# Reading an antibody interface with YddM, mutation by mutation

The target is YddM, a putative helix-turn-helix transcriptional regulator.

Target sequence: MNMYNPAHPGEVLREWLPEGMRIEQAAKELHISRTTLSKVLNAKSGLTATMALRLSAWLGTSPDLWLGMQLQWELRQAKKKRLPTIKPLKRQAASIA

The binder is an antibody Fv, made of heavy-chain (HC) and light-chain (LC) variable domains.

Starting design: VH: QVQLQQSRAELARPGASVKMSCKASGYKFTKTLDQWVKQRPGQALEWIGYIFPNFGYLKNNQKFKDKATLTADKSSSTAYMQLSSLTSDDSAVYYCARQSRFSIYWGQGTTLTVSS VL: DIVLTQSPAILSVTPGDSVSLSCRASQSTDGFLHWYQQRSHESPRLLITYNGKLASGIPSRFSGNGSGTDFTLNINSVETEDFGMYFCQQSLSDPYTFGGGTKLEIK

Folding the sequences together gives this model.
């Protein structure tokens, strides 16, 4: 198993949709367009905070679950890219974050 | 019928490490979110973290970041939790719980006793 | 962290009584509050999930209500199998937290 290569959250959502439910019906119950839902399911767009709340209410999950998966995936994609060298600020304070 | 079988009770010395397991059996148990919870007598339950093996996600409660390491073996449907640098505060019952879109299932718990 | 405070700590009743268990959150949970039952020497069992929905296979004598920070688990006509510990749990934000529990015991 590859614990460091997260799937797109849309793959998780596709697995967790009610069995046999059409995308159109799922979009209707979530009050979003079929196109919006299809883009997420096909990994063409990410989850918004609003969608995470709607999914959580619909499926009984935590909104932090969906947003956390989105974050983990996005960080993985960003780390695949070459980034410019960023010099630390010369004056840095300790931070709780 | 879905069943989660956790590993047997552990007795450990301070400073040691232990690794507990949680194995699923049953044919409707696929692609679950695998969670771990600590229960000490007289204290609230504590969420330790989750692992989502089929999709490559892991999250720890920050309190347990340096204490608990979560892993899994998808082929055997087994989740693992390793506890390190044991102290008497680690003496507790530890539960695994597996969440699907339908429900959450709990293992029977593994009792850890840390004594000198 | 969202702190969940349950009251009473112990509730002694006779089978057939109806009871209400309280859970108060330090900040709003937006309906992401769950209830679990734990009988003596058993693992937790989900009773009530998001927005007071009864979990699959749970008898209708259990119900959950409340909003914002104040939540109640109701047990209508307690049966002998209902004695044990009851916990609330919030799943709105990390870290997910549990209340300290209410012990429901026979009078």
């Amino acid at each position: 198993m590859n614990m460091y290569n997260p799937a797109h959250p849309g793959e998780v959502l596709r697995e967790w949709l009610p069995e046999g439910m059409r995308i159109e019906q799922a979009a209707k119950e979530l009050h979003i367009s079929r196109t919006t839902l299809s883009k997420v399911l096909n990994a063409k767009s990410g989850l918004t905070a609003t969608m995470a709340l709607r999914l959580s209410a619909w499926l009984g999950t935590s909104p932090d679950l969906w947003l956390g998966m989105q974050l983990q995936w996005e960080l993985r994609q960003a780390k695949k890219k070459r980034l410019p060298t960023i010099k630390p600020l010369k004056r840095q304070a300790a931070s709780i974050a | 019928q879905v069943q989660l079988q956790q590993s047997r009770a552990e007795l450990a010395r301070p400073g040691a490490s232990v690794k507990m397991s949680c194995k699923a059996s049953g044919y409707k148990f696929t692609k679950t979110l695998d969670q771990w919870v600590k229960q000490r007598p007289g204290q609230a339950l504590e969420w330790i973290g989750y692992i989502f093996p089929n999709f490559g996600y892991l999250k720890n409660n920050q309190k347990f970041k340096d204490k608990a390491t979560l892993t899994a073996d998808k082929s055997s449907s087994t989740a693992y939790m390793q506890l390190s640098s044991l102290t008497s505060d680690d003496s507790a019952v530890y539960y695994c719980a597996r969440q699907s879109r339908f429900s959450i299932y709990w293992g029977q718990g593994t009792t850890l006793t840390v004594s000198s | 962290d969202i702190v969940l405070t349950q009251s009473p700590a112990i509730l002694s009743v006779t089978p057939g009584d109806s009871v209400s268990l309280s859970c108060r959150a330090s900040q709003s949970t937006d309906g992401f509050l769950h209830w679990y039952q734990q009988r003596s020497h058993e693992s937790p069992r989900l009773l009530i999930t998001y927005n007071g929905k009864l979990a699959s296979g749970i008898p209708s004598r259990f119900s959950g209500n409340g909003s914002g920070t104040d939540f109640t688990l109701n047990i209508n006509s307690v049966e002998t199998e209902d004695f044990g510990m009851y916990f609330c749990q919030q799943s709105l934000s990390d870290p997910y937290t549990f209340g300290g529990g209410t012990k429901l015991e026979i009078k």

The site spans YddM's N-terminal segment, the helix bearing Glu15 and Trp16, the loop that follows, and the helices and connecting loop from Leu53 to Gln72. Binder residues always carry HC or LC, and unprefixed residues are the target's. Numbering is sequential along each chain rather than by an antibody scheme.

All structures and binding effects here are inferred by computation, not observed in experiments. Each mutant is made from, and compared with, the best design so far, called the template.

## 1. HC Pro53Trp

HC Pro53, in CDR-H2, has no lasting contact with the target. Replacing it with tryptophan is predicted to be harmless. The larger ring finds no steady partner either, which probably explains why it adds nothing. The starting design remains the template.

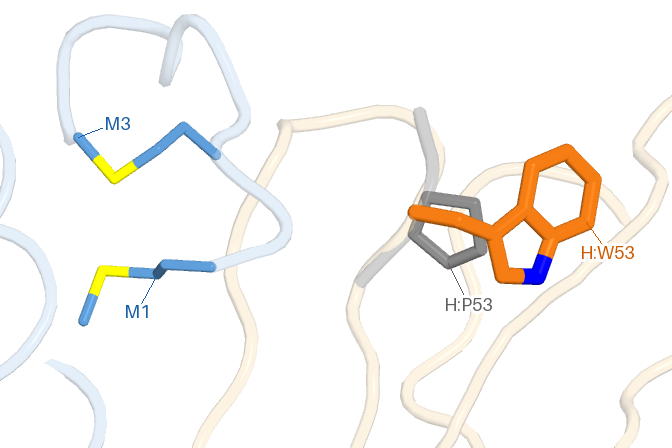
HC Pro53Trp near target Met1 and Met3, with the old side chain in gray, the new one in orange and target residues in blue. Here and below, any dashes link polar atoms that lie close in one sampled model; the text follows the consensus of the predictions, so the two can differ.

## 2. LC Asp94Glu

In CDR-L3, LC Asp94 hydrogen-bonds through its backbone to Asp64. With glutamate here, computed binding goes up, and the mutant becomes the template.

LC Glu94 keeps the bond and also rests against Asp64, although this puts like charges close together. The extra methylene may offer enough packing to outweigh the repulsion, but the contacts do not fully explain the result.

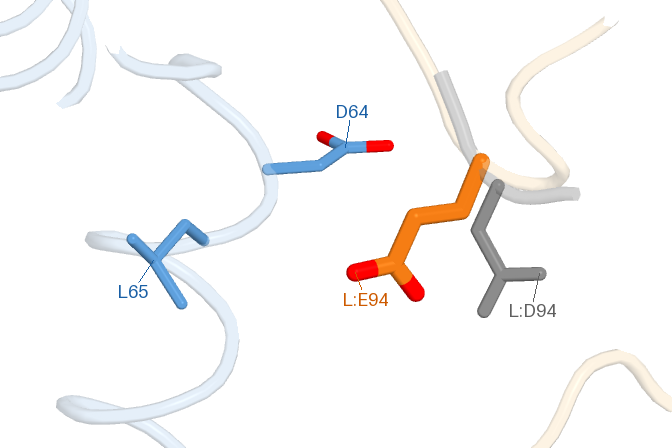
LC Asp94Glu with target Asp64 and Leu65.

## 3. LC Ser91Tyr

LC Ser91, also in CDR-L3, makes a backbone hydrogen bond to Ser62. Tyrosine is expected to help, and it is carried forward.

The bond survives, and the ring now lies against Thr61 and Ser62. Elsewhere, HC Lys31 and HC Arg101 gain hydrogen bonds to Trp16, and HC Arg101 meets Leu59. The benefit may come from covering more of the target's loop, from a shift in how the heavy chain sits, or both.

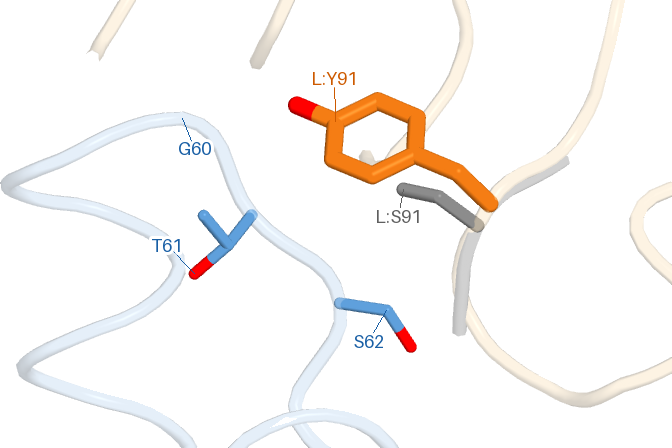
LC Ser91Tyr beside target Gly60, Thr61 and Ser62.

## 4. HC Ser100Phe

HC Ser100, in CDR-H3, only grazes Trp16. Phenylalanine brings a predicted gain and joins the template.

Its ring settles against Trp16, and HC Arg101 gains a hydrogen bond to the Leu17 backbone. Some packing with Leu59, Ser62 and Pro63 is lost elsewhere. An aromatic ring can cover far more of a tryptophan's broad face than serine can, which likely outweighs those losses.

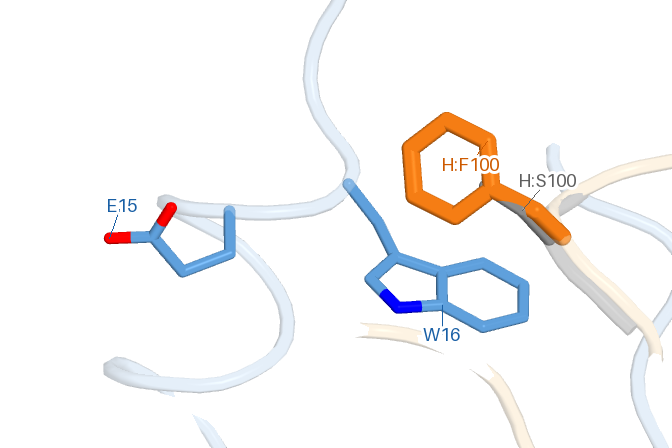
HC Ser100Phe with target Glu15 and Trp16.

## 5. HC Leu58His

HC Leu58, in CDR-H2, brushes Met3 and Tyr4. Histidine leaves computed binding about level, so the template stands. The new ring makes fuller contact with Tyr4, but touching a loop so near the target's N-terminus may be worth little.

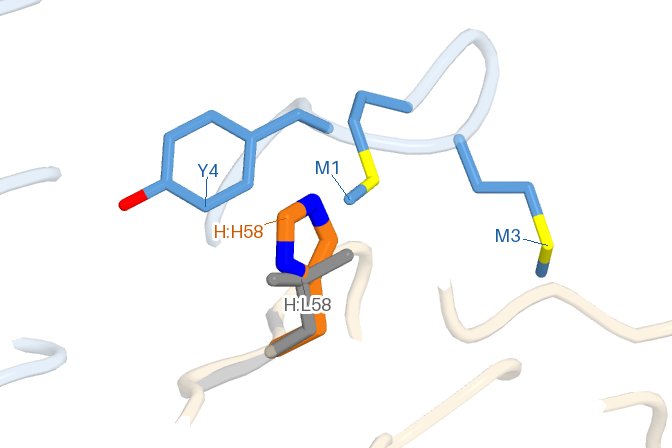
HC Leu58His near target Met1, Met3 and Tyr4.

## 6. HC Phe102Tyr

In CDR-H3, HC Phe102 lies against Trp58, Leu59 and Gly60. The calculation neither favors nor disfavors tyrosine, and phenylalanine stays.

HC Tyr102 hydrogen-bonds to the Ala57 backbone and still touches Leu59 and Gly60, but loses Trp58. These changes may cancel. A hydroxyl also gives up bonds to water on entering an interface, so a new hydrogen bond need not pay.

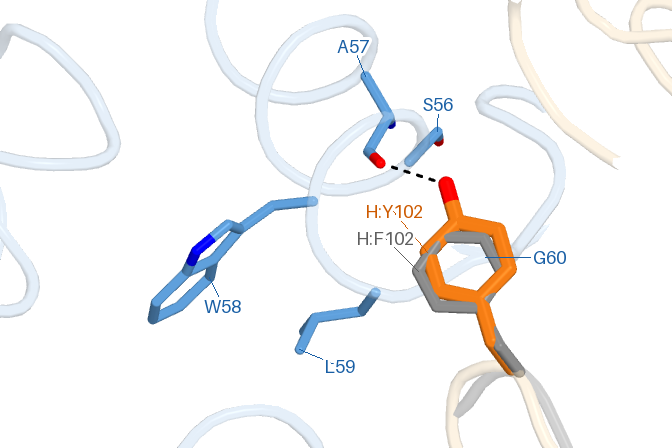
HC Phe102Tyr alongside target Ser56 through Gly60.

## 7. LC Tyr96Phe

LC Tyr96, in CDR-L3, touches Ser62. Removing its hydroxyl is predicted to be harmless, though not helpful, and the template is unchanged. Phenylalanine meets Ser62 as well, suggesting that the ring is enough for this contact.

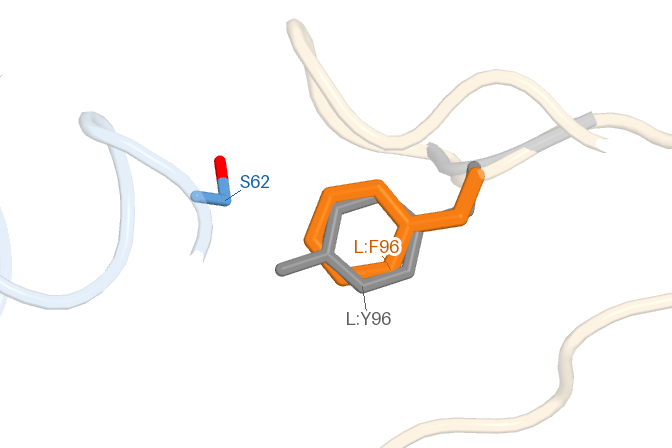
LC Tyr96Phe next to target Ser62.

## 8. HC Phe100Tyr

HC Phe100 rests against Trp16, and this mutation adds a hydroxyl to its ring. It is expected to make little difference and is not kept. Tyrosine preserves the Trp16 contact and adds a hydrogen bond to the Glu15 backbone. The aromatic packing that both residues share appears to matter more than the extra bond.

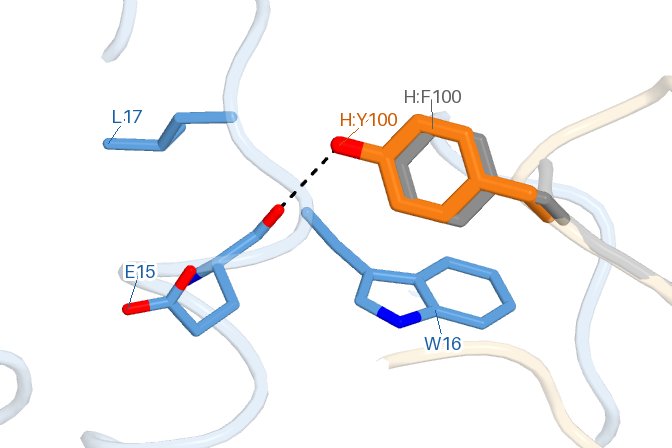
HC Phe100Tyr with target Glu15, Trp16 and Leu17.

## 9. HC Gly56Ser

HC Gly56, in CDR-H2, skims the stretch from Asn2 to Pro6. With serine there is no clear predicted gain or loss, so glycine remains. Serine makes only glancing contact with Met3, Asn5 and Pro6. There seems to be room for a small side chain, but little for it to grip.

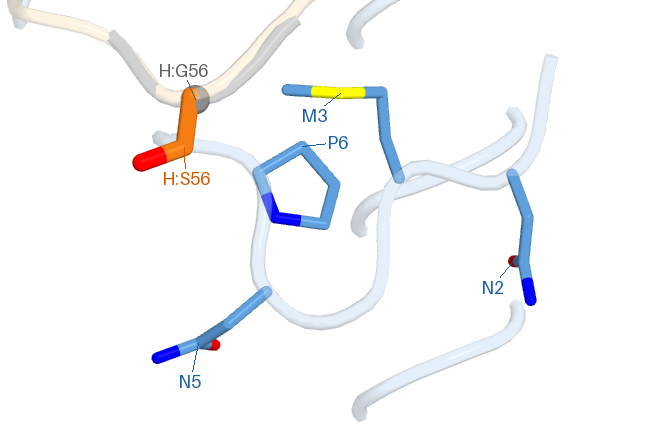
HC Gly56Ser near target Asn2, Met3, Asn5 and Pro6.

## 10. HC Phe100Pro

Here proline replaces HC Phe100, the CDR-H3 ring that covers Trp16. Computed binding goes down sharply, and the template keeps phenylalanine.

HC Pro100 makes a backbone hydrogen bond to Trp16 but does not pack against it. Despite some new contacts elsewhere, HC Lys31 loses its bond to Trp16, and HC Phe52 and HC Tyr57 both lose Leu65. Removing the aromatic ring is probably only part of the cost, since serine lacks it too and trails phenylalanine by less. Proline's constrained backbone may also reshape the loop.

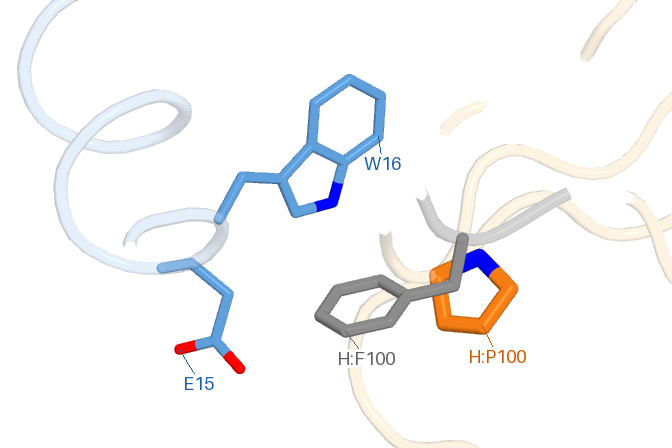
HC Phe100Pro with target Glu15 and Trp16.

## 11. HC Phe102Leu

HC Phe102, which spans Trp58 to Gly60, becomes leucine. The mutation is expected neither to help nor to hurt, and it is set aside.

Leucine retains only the Leu59 contact, while HC Leu33 and HC Gln99 now reach Trp16 and LC Phe32 reaches Pro63. These may compensate. Since tyrosine is tolerated too, the position seems to accept various sizable, mostly nonpolar side chains.

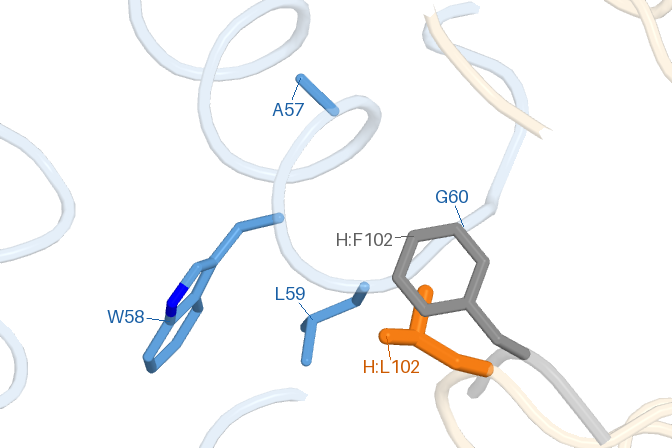
HC Phe102Leu alongside target Ala57 through Gly60.

## 12. HC Arg101Gly

HC Arg101, in CDR-H3, hydrogen-bonds to the backbone of Trp16 and Leu17 and leans on Trp16 and Pro18. Glycine is predicted to be harmful, so arginine stays.

Only faint contact with Trp16 and Leu59 is left. The neighbors also suffer: HC Gln99 loses its bond to the Gly60 backbone, and HC Phe102 loses Trp58 and Gly60. Arginine's long side chain suits donating hydrogen bonds to backbone carbonyls at a helix end. Glycine removes that anchor and probably loosens the loop.

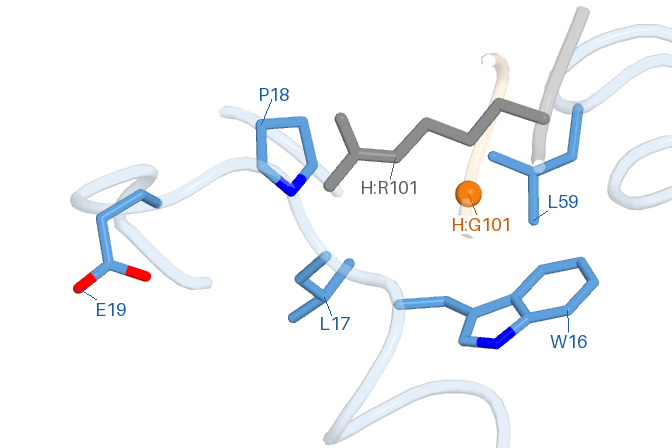
HC Arg101Gly among target Trp16, Leu17, Pro18, Glu19 and Leu59.

## 13. LC Leu92Phe

LC Leu92, in CDR-L3, sits against Pro63 and hydrogen-bonds through its backbone to Ser62. Computed binding holds steady with phenylalanine, leaving the template as it is. Both interactions persist, and LC Phe32 also reaches Pro63. Leucine apparently supplies enough nonpolar surface already.

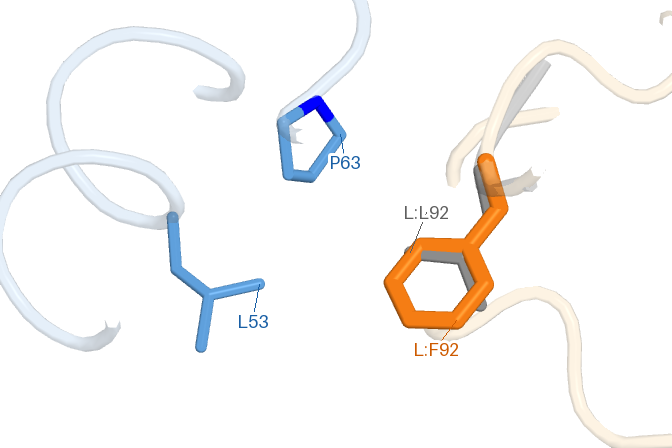
LC Leu92Phe with target Leu53 and Pro63.

## 14. LC Leu92Ile

The same LC Leu92, partner of Ser62 and Pro63, changes to its β-branched isomer. The calculation shows no real preference, and leucine is retained. Isoleucine keeps the Pro63 contact but drops the Ser62 bond, which suggests that this particular bond is dispensable.

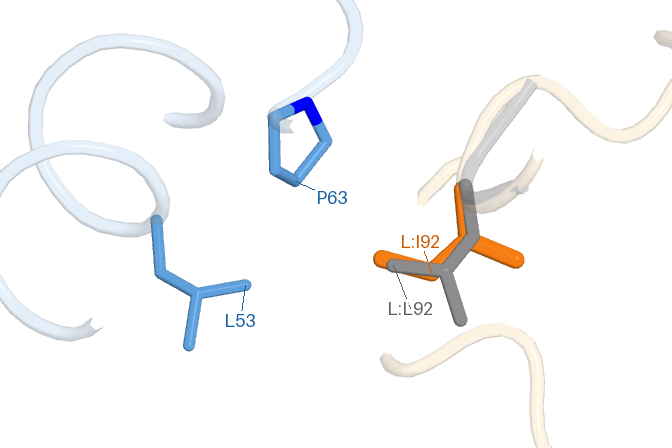
LC Leu92Ile with target Leu53 and Pro63.

## 15. LC Phe32Trp

LC Phe32, in CDR-L1, covers Leu53, Ser56 and Ala57 on a target helix. Tryptophan is predicted to be neutral and is not adopted.

It keeps those contacts, reaches Pro63, and hydrogen-bonds to Ser56 and the Thr61 backbone. Meanwhile LC Tyr96 gains a bond to Ser62, but LC Tyr91 and LC Leu92 lose theirs. The larger ring seems to trade one hydrogen-bond network for another of similar value.

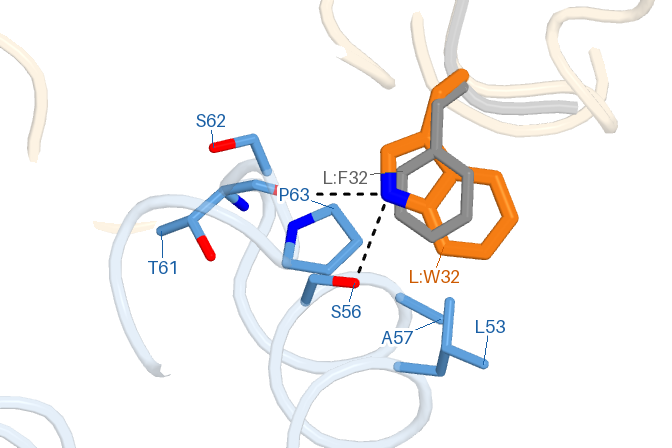
LC Phe32Trp among target Leu53, Ser56, Ala57, Thr61, Ser62 and Pro63.

## What YddM wants from a binder

The best design is mutant 4, which combines LC Asp94Glu, LC Ser91Tyr and HC Ser100Phe. It shows a large predicted gain over the start, and its interface is modelled with confidence.

Final design: VH: QVQLQQSRAELARPGASVKMSCKASGYKFTKTLDQWVKQRPGQALEWIGYIFPNFGYLKNNQKFKDKATLTADKSSSTAYMQLSSLTSDDSAVYYCARQFRFSIYWGQGTTLTVSS VL: DIVLTQSPAILSVTPGDSVSLSCRASQSTDGFLHWYQQRSHESPRLLITYNGKLASGIPSRFSGNGSGTDFTLNINSVETEDFGMYFCQQYLSEPYTFGGGTKLEIK

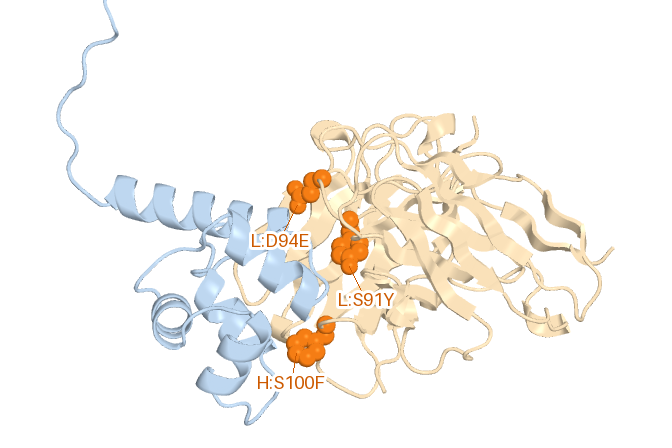
The whole final complex, with the target in pale blue, the binder in pale orange and side chains that differ from the start as orange spheres.

The predictions speak most clearly around Trp16. They favor an aromatic ring at HC 100, either phenylalanine or tyrosine, with HC Arg101 beside it holding the target's backbone. Along Thr61 to Asp64, they favor tyrosine over serine at LC 91 and glutamate over aspartate at LC 94, despite the nearby like charge.

In the model, HC Leu33, HC Tyr50, HC Phe52, HC Phe55 and HC Tyr57 together cover the nonpolar surface around Val12, Leu65 and Met69, while HC Lys31 forms a salt bridge with Glu15. No mutant tests their importance.

HC 102, LC 32, LC 92 and LC 96 tolerate the alternative bulky, mostly nonpolar side chains tried, and the changes at HC 53, HC 56 and HC 58 make little predicted difference. The calculation disfavors proline at HC 100 and glycine at HC 101. Overall, it favors growing small residues into close packing with the target while keeping the CDR-H3 anchors intact, and gives little reward for extra hydrogen bonds alone.